# Designing an antibody against a head-tail connector protein

The target is a head-tail connector protein from *Carnobacterium maltaromaticum*, possibly a single domain of it. The site is almost entirely helical and mixes charged, polar and hydrophobic side chains.

Target sequence: MGEKDLERIKNYVKVDHDFDDDLLQEQYELAEQEIIDSVDRKADINEMREIKQFNYAALILTKHFYDNRGVVSSQNMLKISHSYATLVQKIRGLWYVDH

Starting antibody Fv: VH: EVQLVQSGAEVKKPGSSVKVSCKASGYTFTKYSINWVRQAPGQGLEWMGEIIPGIGLTFYAQKFQGRVTITADKSTSTAYMELSSLRSEDTAVYYCARGSPRERGTGNLVYWGQGTTVTVSS VL: DIQMTQSPSSLSASVGDRVTITCRISENIFDFLAWYQQKPGKAPKLLIYAADKLADGVPSRFSGSGSGTDFTLTISSLQPEDFATYYCQHYATAPYTFGQGTKLEIK

Modelled complex:
Amino acid sequence: MGEKDLERIKNYVKVDHDFDDDLLQEQYELAEQEIIDSVDRKADINEMREIKQFNYAALILTKHFYDNRGVVSSQNMLKISHSYATLVQKIRGLWYVDH
Amino acid sequence: EVQLVQSGAEVKKPGSSVKVSCKASGYTFTKYSINWVRQAPGQGLEWMGEIIPGIGLTFYAQKFQGRVTITADKSTSTAYMELSSLRSEDTAVYYCARGSPRERGTGNLVYWGQGTTVTVSS
Amino acid sequence: DIQMTQSPSSLSASVGDRVTITCRISENIFDFLAWYQQKPGKAPKLLIYAADKLADGVPSRFSGSGSGTDFTLTISSLQPEDFATYYCQHYATAPYTFGQGTKLEIK
């Protein structure tokens, strides 16, 4: 998790301060693991990160976690969009072409 | 050296179906998506759908859902697009195009077929 | 669906001019934006991918910029062969929609 990665996360989530840097980093790592668990729990994260769609899905999910950080709601989980679900399906397909 | 060669022009009546082929060569067919894009006369580009031939996974634009079927035959390295219940507004040039590698984002379209003109008239 | 607005819809310019074309996207697509050139009777040609990366064999007078929702294609000094129609396309998640196009005409 380099400084460039955090800058990209903050830019996507639209956070212009440093107060939540540790939170955003934790949320991004959680997002990556959630996607991996949905695709292949045994996947090597470094190989998964070569798939551009995986990196994009992680940003989307991080923004979702950040925007909802003070709210506990099953409706928020249902509002992870059709676009996200489509993206995860695409990532699974790309992963299984080679595995 | 990468080539996508499409089947010839078609003239169809309303209510019928058309199936356009796209034969790929010069690369590993199963590793790259094949996308279908059409263009009506004087109009812009319209993405229809894609297939990942190695696993048969498809995605379609909502506008064509239920009317379009995209398939691939790995043994001949050929993708197909079938559009049913044709209407006059389906008159267009239909292109197949190969996506980019997964590390370049897959959905930008690097190599294009020559296009297949489909005319729907009564 | 992600909506794409390309502007201007047409543009007149002279050889040697600097030209910019913009594409505005209804959702944050990060850098998943491509630009294409199309001449009459021909298939489109990829110019730019990932917002600012030049496709193989494309002249360096073409450049792209932007991220998120606002993107720009720039041609630094128009050549006679650059008069064509230009399209933006997002490829963030299916469907991979195209902008409506910008026709670049000789003045």

All structures and binding outcomes here are computed predictions, not laboratory measurements. H: and L: mark the antibody's heavy and light chains, each numbered sequentially, and unprefixed residues belong to the target. Each variant is built from and compared with the template, the best design so far.

## 1. H:R102K

Q: What does H:R102K do in CDR-H3?

A: It ranks worse. The arginine forms salt bridges with E47, E50 and D98, rests against I51 and hydrogen-bonds with K52, backbone to backbone. Lysine keeps the charge but holds no steady contact here. H:R104 takes over D98, suggesting that the loop rearranges.

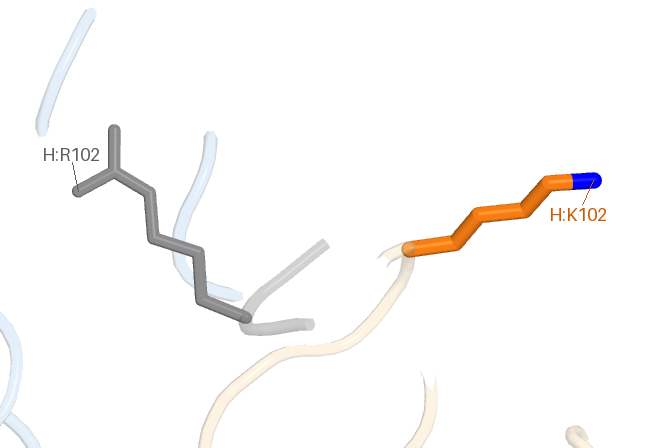
H:R102K, with the old binder overlaid on the new pose, shows the old side chain in gray and the new in orange; target residues, blue in close-ups, are too distant to appear. Each close-up shows one of several predicted models, with close polar atoms joined by dashes; only those that persist from model to model count as bonds in the text.

## 2. L:F32Y, L:Y91N

Q: How does L:F32Y in CDR-L1 fare with L:Y91N in CDR-L3?

A: Predicted binding is far weaker. In the template, L:F32 lies against K52 and Y56, while L:Y91 only grazes Q53. The variant has no reliable pose, and neither mutation can be singled out.

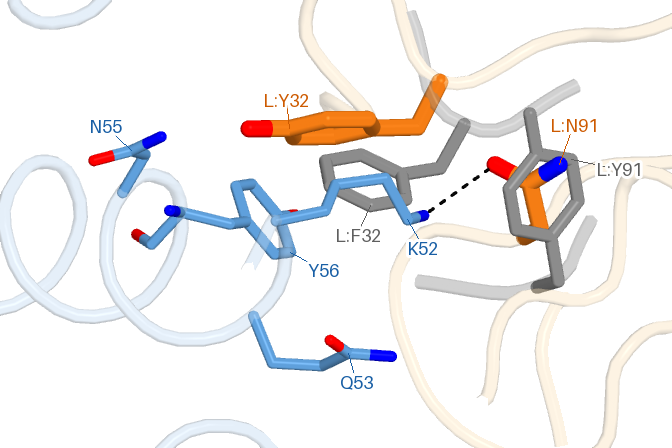
L:F32Y and L:Y91N are shown with K52, Q53, N55 and Y56.

## 3. H:T106D

Q: What follows when H:T106D adds a negative charge to CDR-H3?

A: The variant ranks better and becomes the template. Threonine hydrogen-bonds to Q53 and touches L94. Aspartate gives up that bond, keeps L94 and forms a salt bridge with K90, the likely source of the gain.

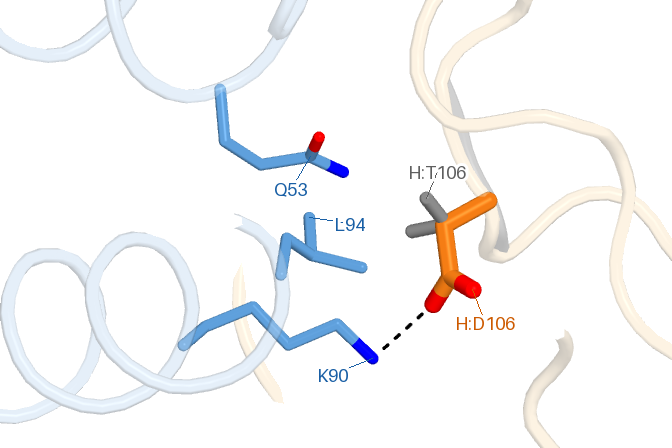
H:T106D is shown with Q53, K90 and L94.

## 4. H:I55T, H:R102M, H:E103T

Q: What comes of combining H:I55T in CDR-H2 with H:R102M and H:E103T in CDR-H3?

A: The combination is expected to hurt greatly. H:T55 reaches Y96 and V97 as well as G93, and H:T103 stays peripheral. Methionine trades the arginine's salt bridges and backbone bond for contact with L94, and H:D106 loses K90. The lost charge pairs probably outweigh the added packing.

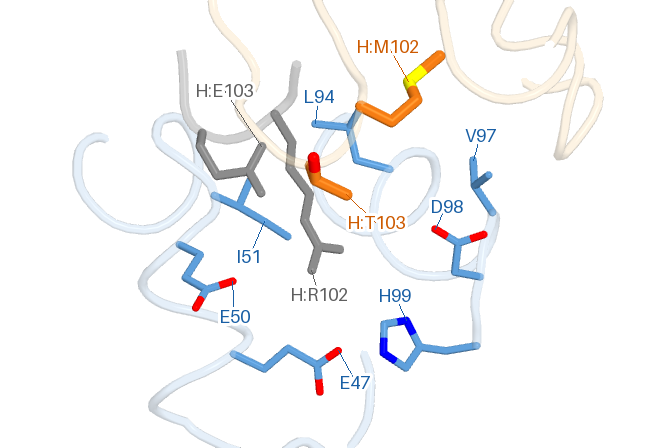
H:R102M and H:E103T appear with residues including E50, I51, L94 and D98.

## 5. L:Y91R

Q: How does L:Y91R affect the design?

A: It ranks far worse. The tyrosine's marginal contact with Q53 does not explain this, and no dependable pose emerges. Its ring may support the antibody's own loops in a way a flexible, charged side chain cannot.

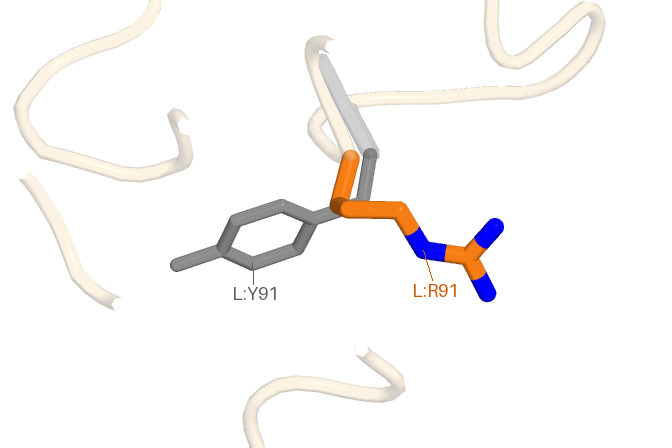
L:Y91R is shown with no target residue near enough to draw.

## 6. H:E50Q

Q: What happens when H:E50Q neutralizes a CDR-H2 charge?

A: Predicted binding is essentially unchanged, and the template stays. The salt bridge to K90 becomes a hydrogen bond. A neutral polar partner seems sufficient, perhaps because H:D106 still offers K90 a negative charge.

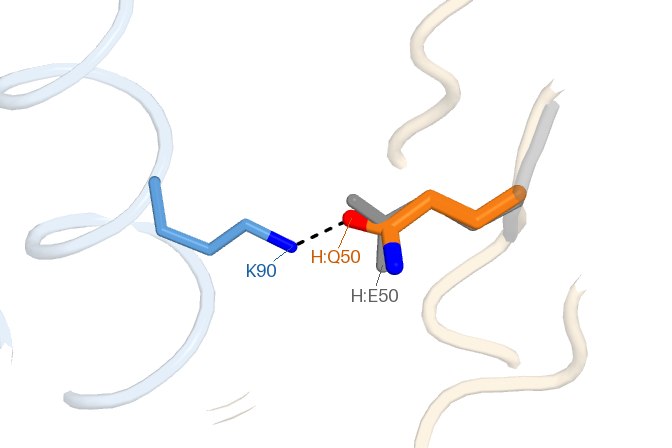
H:E50Q is shown with K90.

## 7. H:E50Y, H:R102N, L:T93I

Q: Where do H:E50Y, H:R102N and the CDR-L3 mutation L:T93I rank together?

A: They rank far worse. In the template, H:E50 pairs with K90, H:R102 pairs with the target's E50 and D98, and L:T93 skims S83, T86 and L87. Removing both charges may be responsible, but the new pose is too uncertain to read.

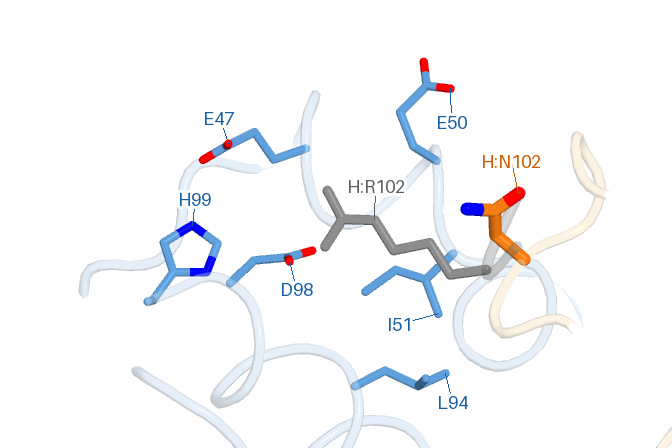
H:R102N appears with residues including E47, E50, I51 and D98.

## 8. L:F32Y, L:Y96H

Q: Is L:F32Y with L:Y96H in CDR-L3 expected to help or hurt?

A: The pair is expected to hurt. L:Y32 gains hydrogen bonds to the backbone of K52 and Y56 but no longer rests on Q53. The shorter L:H96 loses tyrosine's hydrogen bond to K90. Either loss could matter.

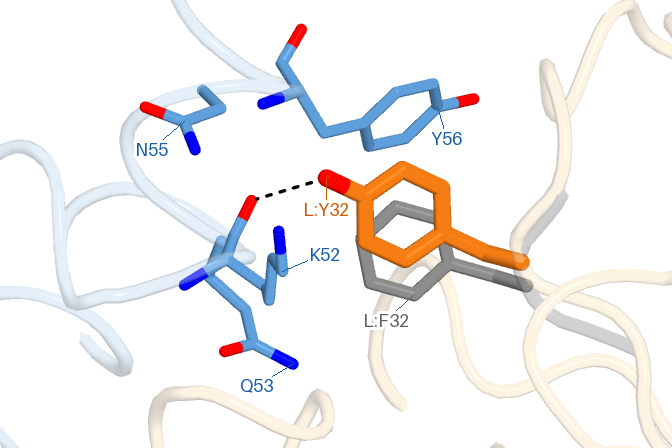
L:F32Y is shown with K52, Q53, N55 and Y56.

## 9. H:F59H, H:R104Q, L:N28L

Q: What results from H:F59H in CDR-H2, H:R104Q in CDR-H3 and L:N28L in CDR-L1?

A: Predicted binding is much weaker. H:H59 keeps T86 and K90 but loses Q89, and H:Q104 brushes K52 as the arginine does. L:L28 retains Y12 and the backbone bond to Y56 while adding K14. These modest changes leave the large drop unexplained.

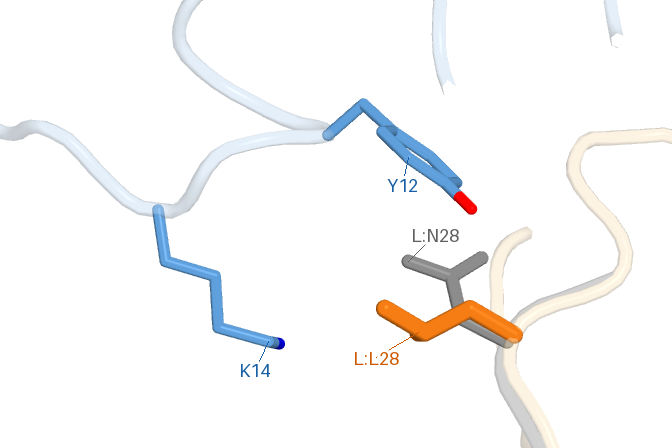
L:N28L is shown with Y12 and K14.

## 10. H:R102P, H:E103S

Q: How does CDR-H3 respond to H:R102P and H:E103S?

A: The variant ranks far worse. Proline touches only V97, and its lack of both a charge and a backbone NH fits the loss of the salt bridges and the K52 bond. H:S103 makes little contact, and H:D106 loses K90.

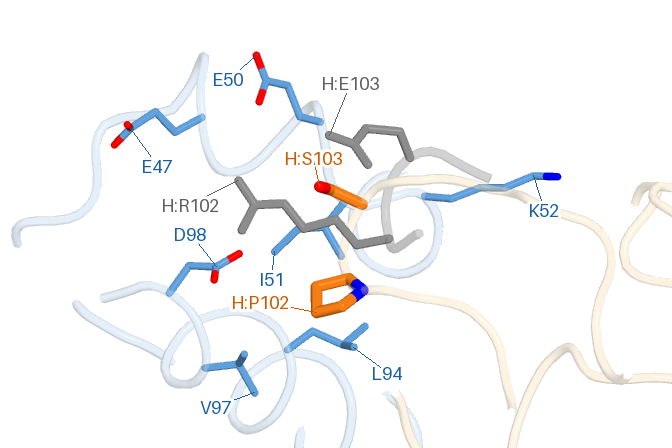
H:R102P and H:E103S appear with residues including E50, K52, V97 and D98.

## 11. H:I55V, H:R102K

Q: What is the effect of H:I55V with H:R102K?

A: Predicted binding is stronger, and both mutations enter the template. Valine extends contact from G93 to Y96 and V97. Lysine gives up the target's E50 but keeps I51, the K52 backbone bond and the D98 salt bridge. The contrast with variant 1 suggests that this lysine depends on its surroundings, which now include H:V55 and H:D106.

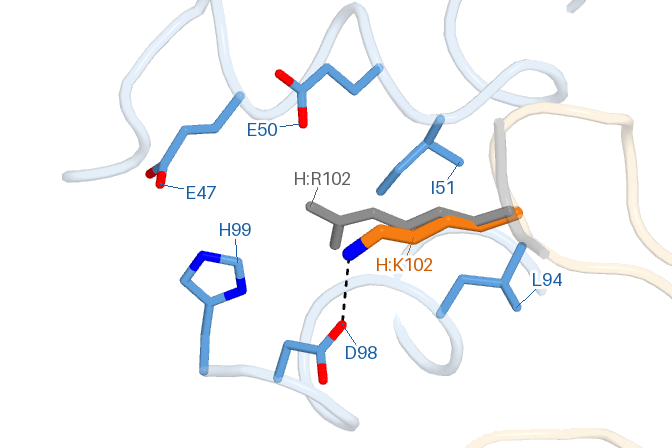
H:R102K appears with residues including E50, I51 and D98.

## 12. H:K102G

Q: What does H:K102G do?

A: It is expected to hurt badly. Glycine loses I51, K52 and D98, and although H:R104 picks up I51 and D98, this evidently does not compensate. Without a side chain here, the loop may be too flexible to hold its backbone bond.

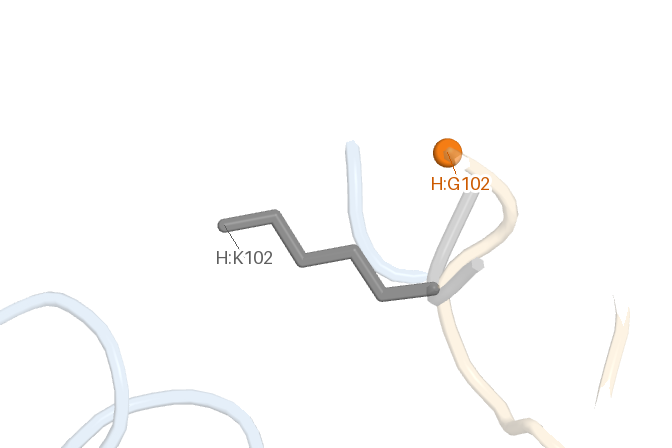
H:K102G is shown with the old binder overlaid on the new pose and no target residue in range.

## 13. H:D106H, L:F30W

Q: How does H:D106H fare with L:F30W in CDR-L1?

A: This pair ranks far worse. The larger tryptophan adds K52 and N55 to its contacts. Histidine loses the K90 salt bridge and the Q53 bond, while H:K102 lets go of its partners. Disruption of CDR-H3 is the likelier cause, though it is not isolated.

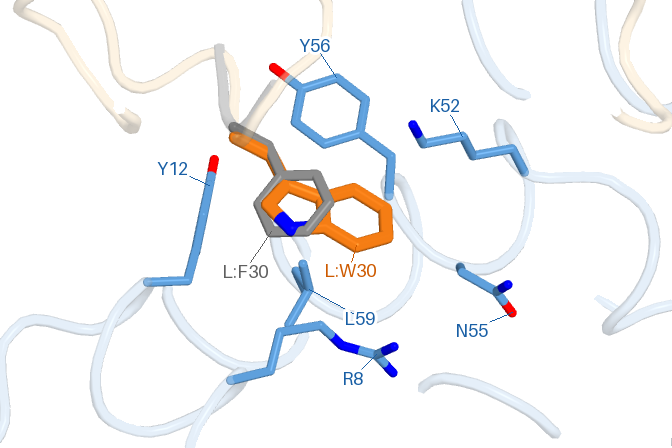
L:F30W is shown with R8, Y12, K52, N55, Y56 and L59.

## 14. L:N28Y, L:F32E, L:Y96N

Q: What do L:N28Y, L:F32E and L:Y96N do together?

A: They weaken predicted binding sharply. L:Y28 keeps Y12 but loses the backbone bond to Y56, L:E32 scarcely reaches the surface that phenylalanine covers, and L:N96 loses K90. The aromatic rings of L:F32 and L:Y96 probably supply reach and packing that smaller polar residues lack.

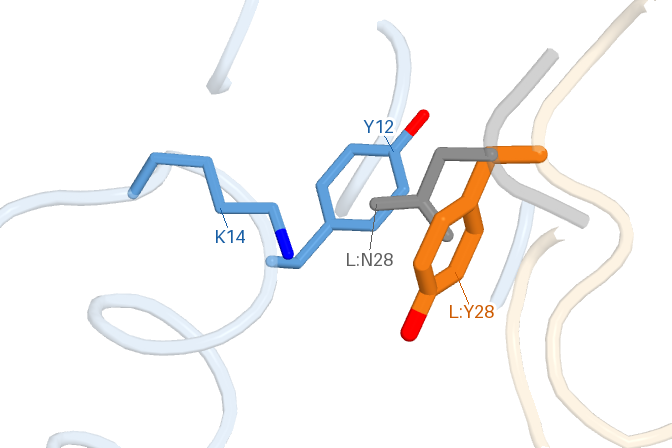
L:N28Y is shown with Y12 and K14.

## 15. H:F59E, L:F30I, L:T93I

Q: What comes of H:F59E, L:F30I and L:T93I?

A: The variant ranks better, so all three are carried forward. H:E59 largely withdraws from T86, Q89 and K90, and L:I30 keeps Y12 and Y56 but drops R8 and L59. L:I93 adds Y56 and T86 to S83 and L87. Its broader hydrophobic packing may offset those losses, though no variant tests it alone.

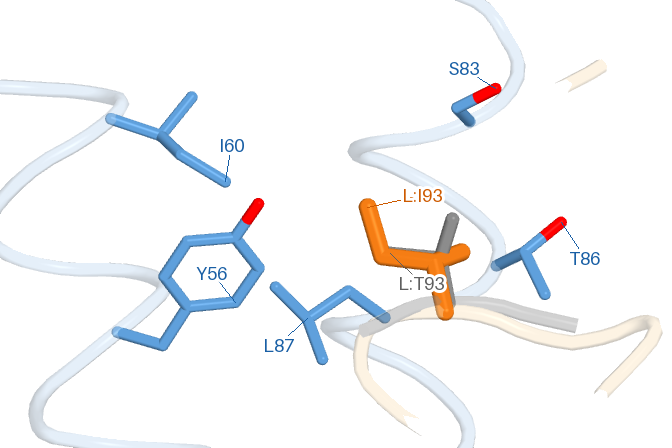
L:T93I is shown with Y56, I60, S83, T86 and L87.

## 16. H:T30M

Q: How does H:T30M in CDR-H1 rank?

A: It ranks far worse. Both side chains only graze V97, so local contacts offer no explanation. The pose shifts, however, and H:K31 loses its packing against V97, H:I52 against G93 and H:K102 against I51.

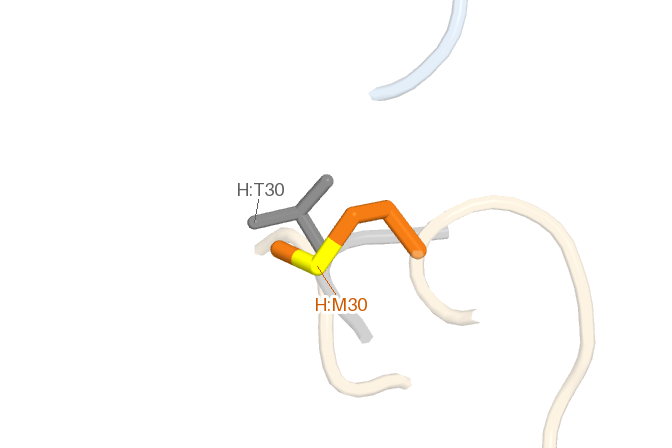
H:T30M is shown with no target residue close enough to appear.

## 17. H:E103D, L:D31Y, L:Y91K

Q: What happens with H:E103D, the CDR-L1 mutation L:D31Y and L:Y91K?

A: Predicted binding is far weaker. In the template, H:E103 sits near the like-charged target E50, and L:D31 forms a salt bridge with K52. The variant cannot be placed reliably, but it removes that bridge's acid and again replaces L:Y91, both plausible causes.

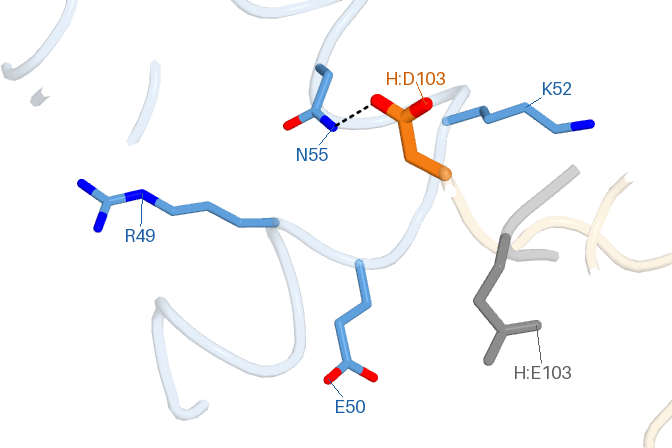
H:E103D is shown with R49, E50, K52 and N55.

## 18. H:I52N, H:E103I

Q: What is expected of H:I52N in CDR-H2 with H:E103I?

A: The pair is expected to hurt severely. H:E103I removes a possible repulsion from the target's E50, while H:I52N puts a polar group where isoleucine lies against K90 and G93. Lost hydrophobic packing may dominate, but there is no trustworthy pose to confirm it.

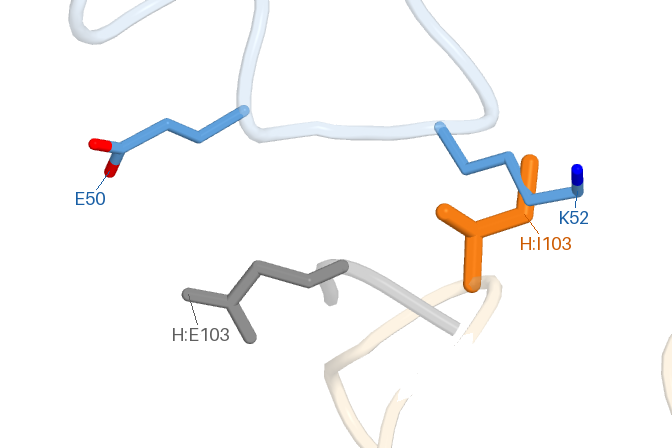
H:E103I is shown with E50 and K52, the variant overlaid on the earlier design's pose.

## The resulting design

Variant 15 is the best overall, ranking far better than the start with a confidently predicted interface. It carries H:I55V, H:F59E, H:R102K, H:T106D, L:F30I and L:T93I.

Final sequence: VH: EVQLVQSGAEVKKPGSSVKVSCKASGYTFTKYSINWVRQAPGQGLEWMGEIIPGVGLTEYAQKFQGRVTITADKSTSTAYMELSSLRSEDTAVYYCARGSPKERGDGNLVYWGQGTTVTVSS VL: DIQMTQSPSSLSASVGDRVTITCRISENIIDFLAWYQQKPGKAPKLLIYAADKLADGVPSRFSGSGSGTDFTLTISSLQPEDFATYYCQHYAIAPYTFGQGTKLEIK

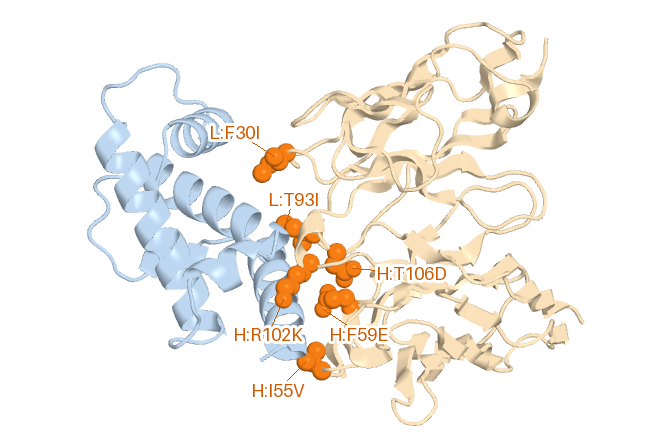
The whole complex shows the target in pale blue, the binder in pale orange and the mutated side chains as orange spheres.

## What this target wants

The predictions favor polar partners around K90: an acid at H:106, tyrosine at L:96, and glutamate or glutamine at H:50. They also favor a long, positive side chain at H:102 that reaches D98 while its backbone bonds to K52, with lysine succeeding only in some contexts. H:K31 and L:D31 add salt bridges to D98 and K52, respectively.

Hydrophobic contacts carry much of the rest. H:I52 and H:V55 cover the surface around G93, while L:I30, L:F32 and L:I93 surround Y56. Evidence for these comes from combined mutations, so their individual worth is uncertain.

The predictions argue against uncharged residues at H:102 and against changes that separate H:D106 from K90. They also argue against replacing L:Y91 or placing methionine at H:30, even though both positions hardly meet the target.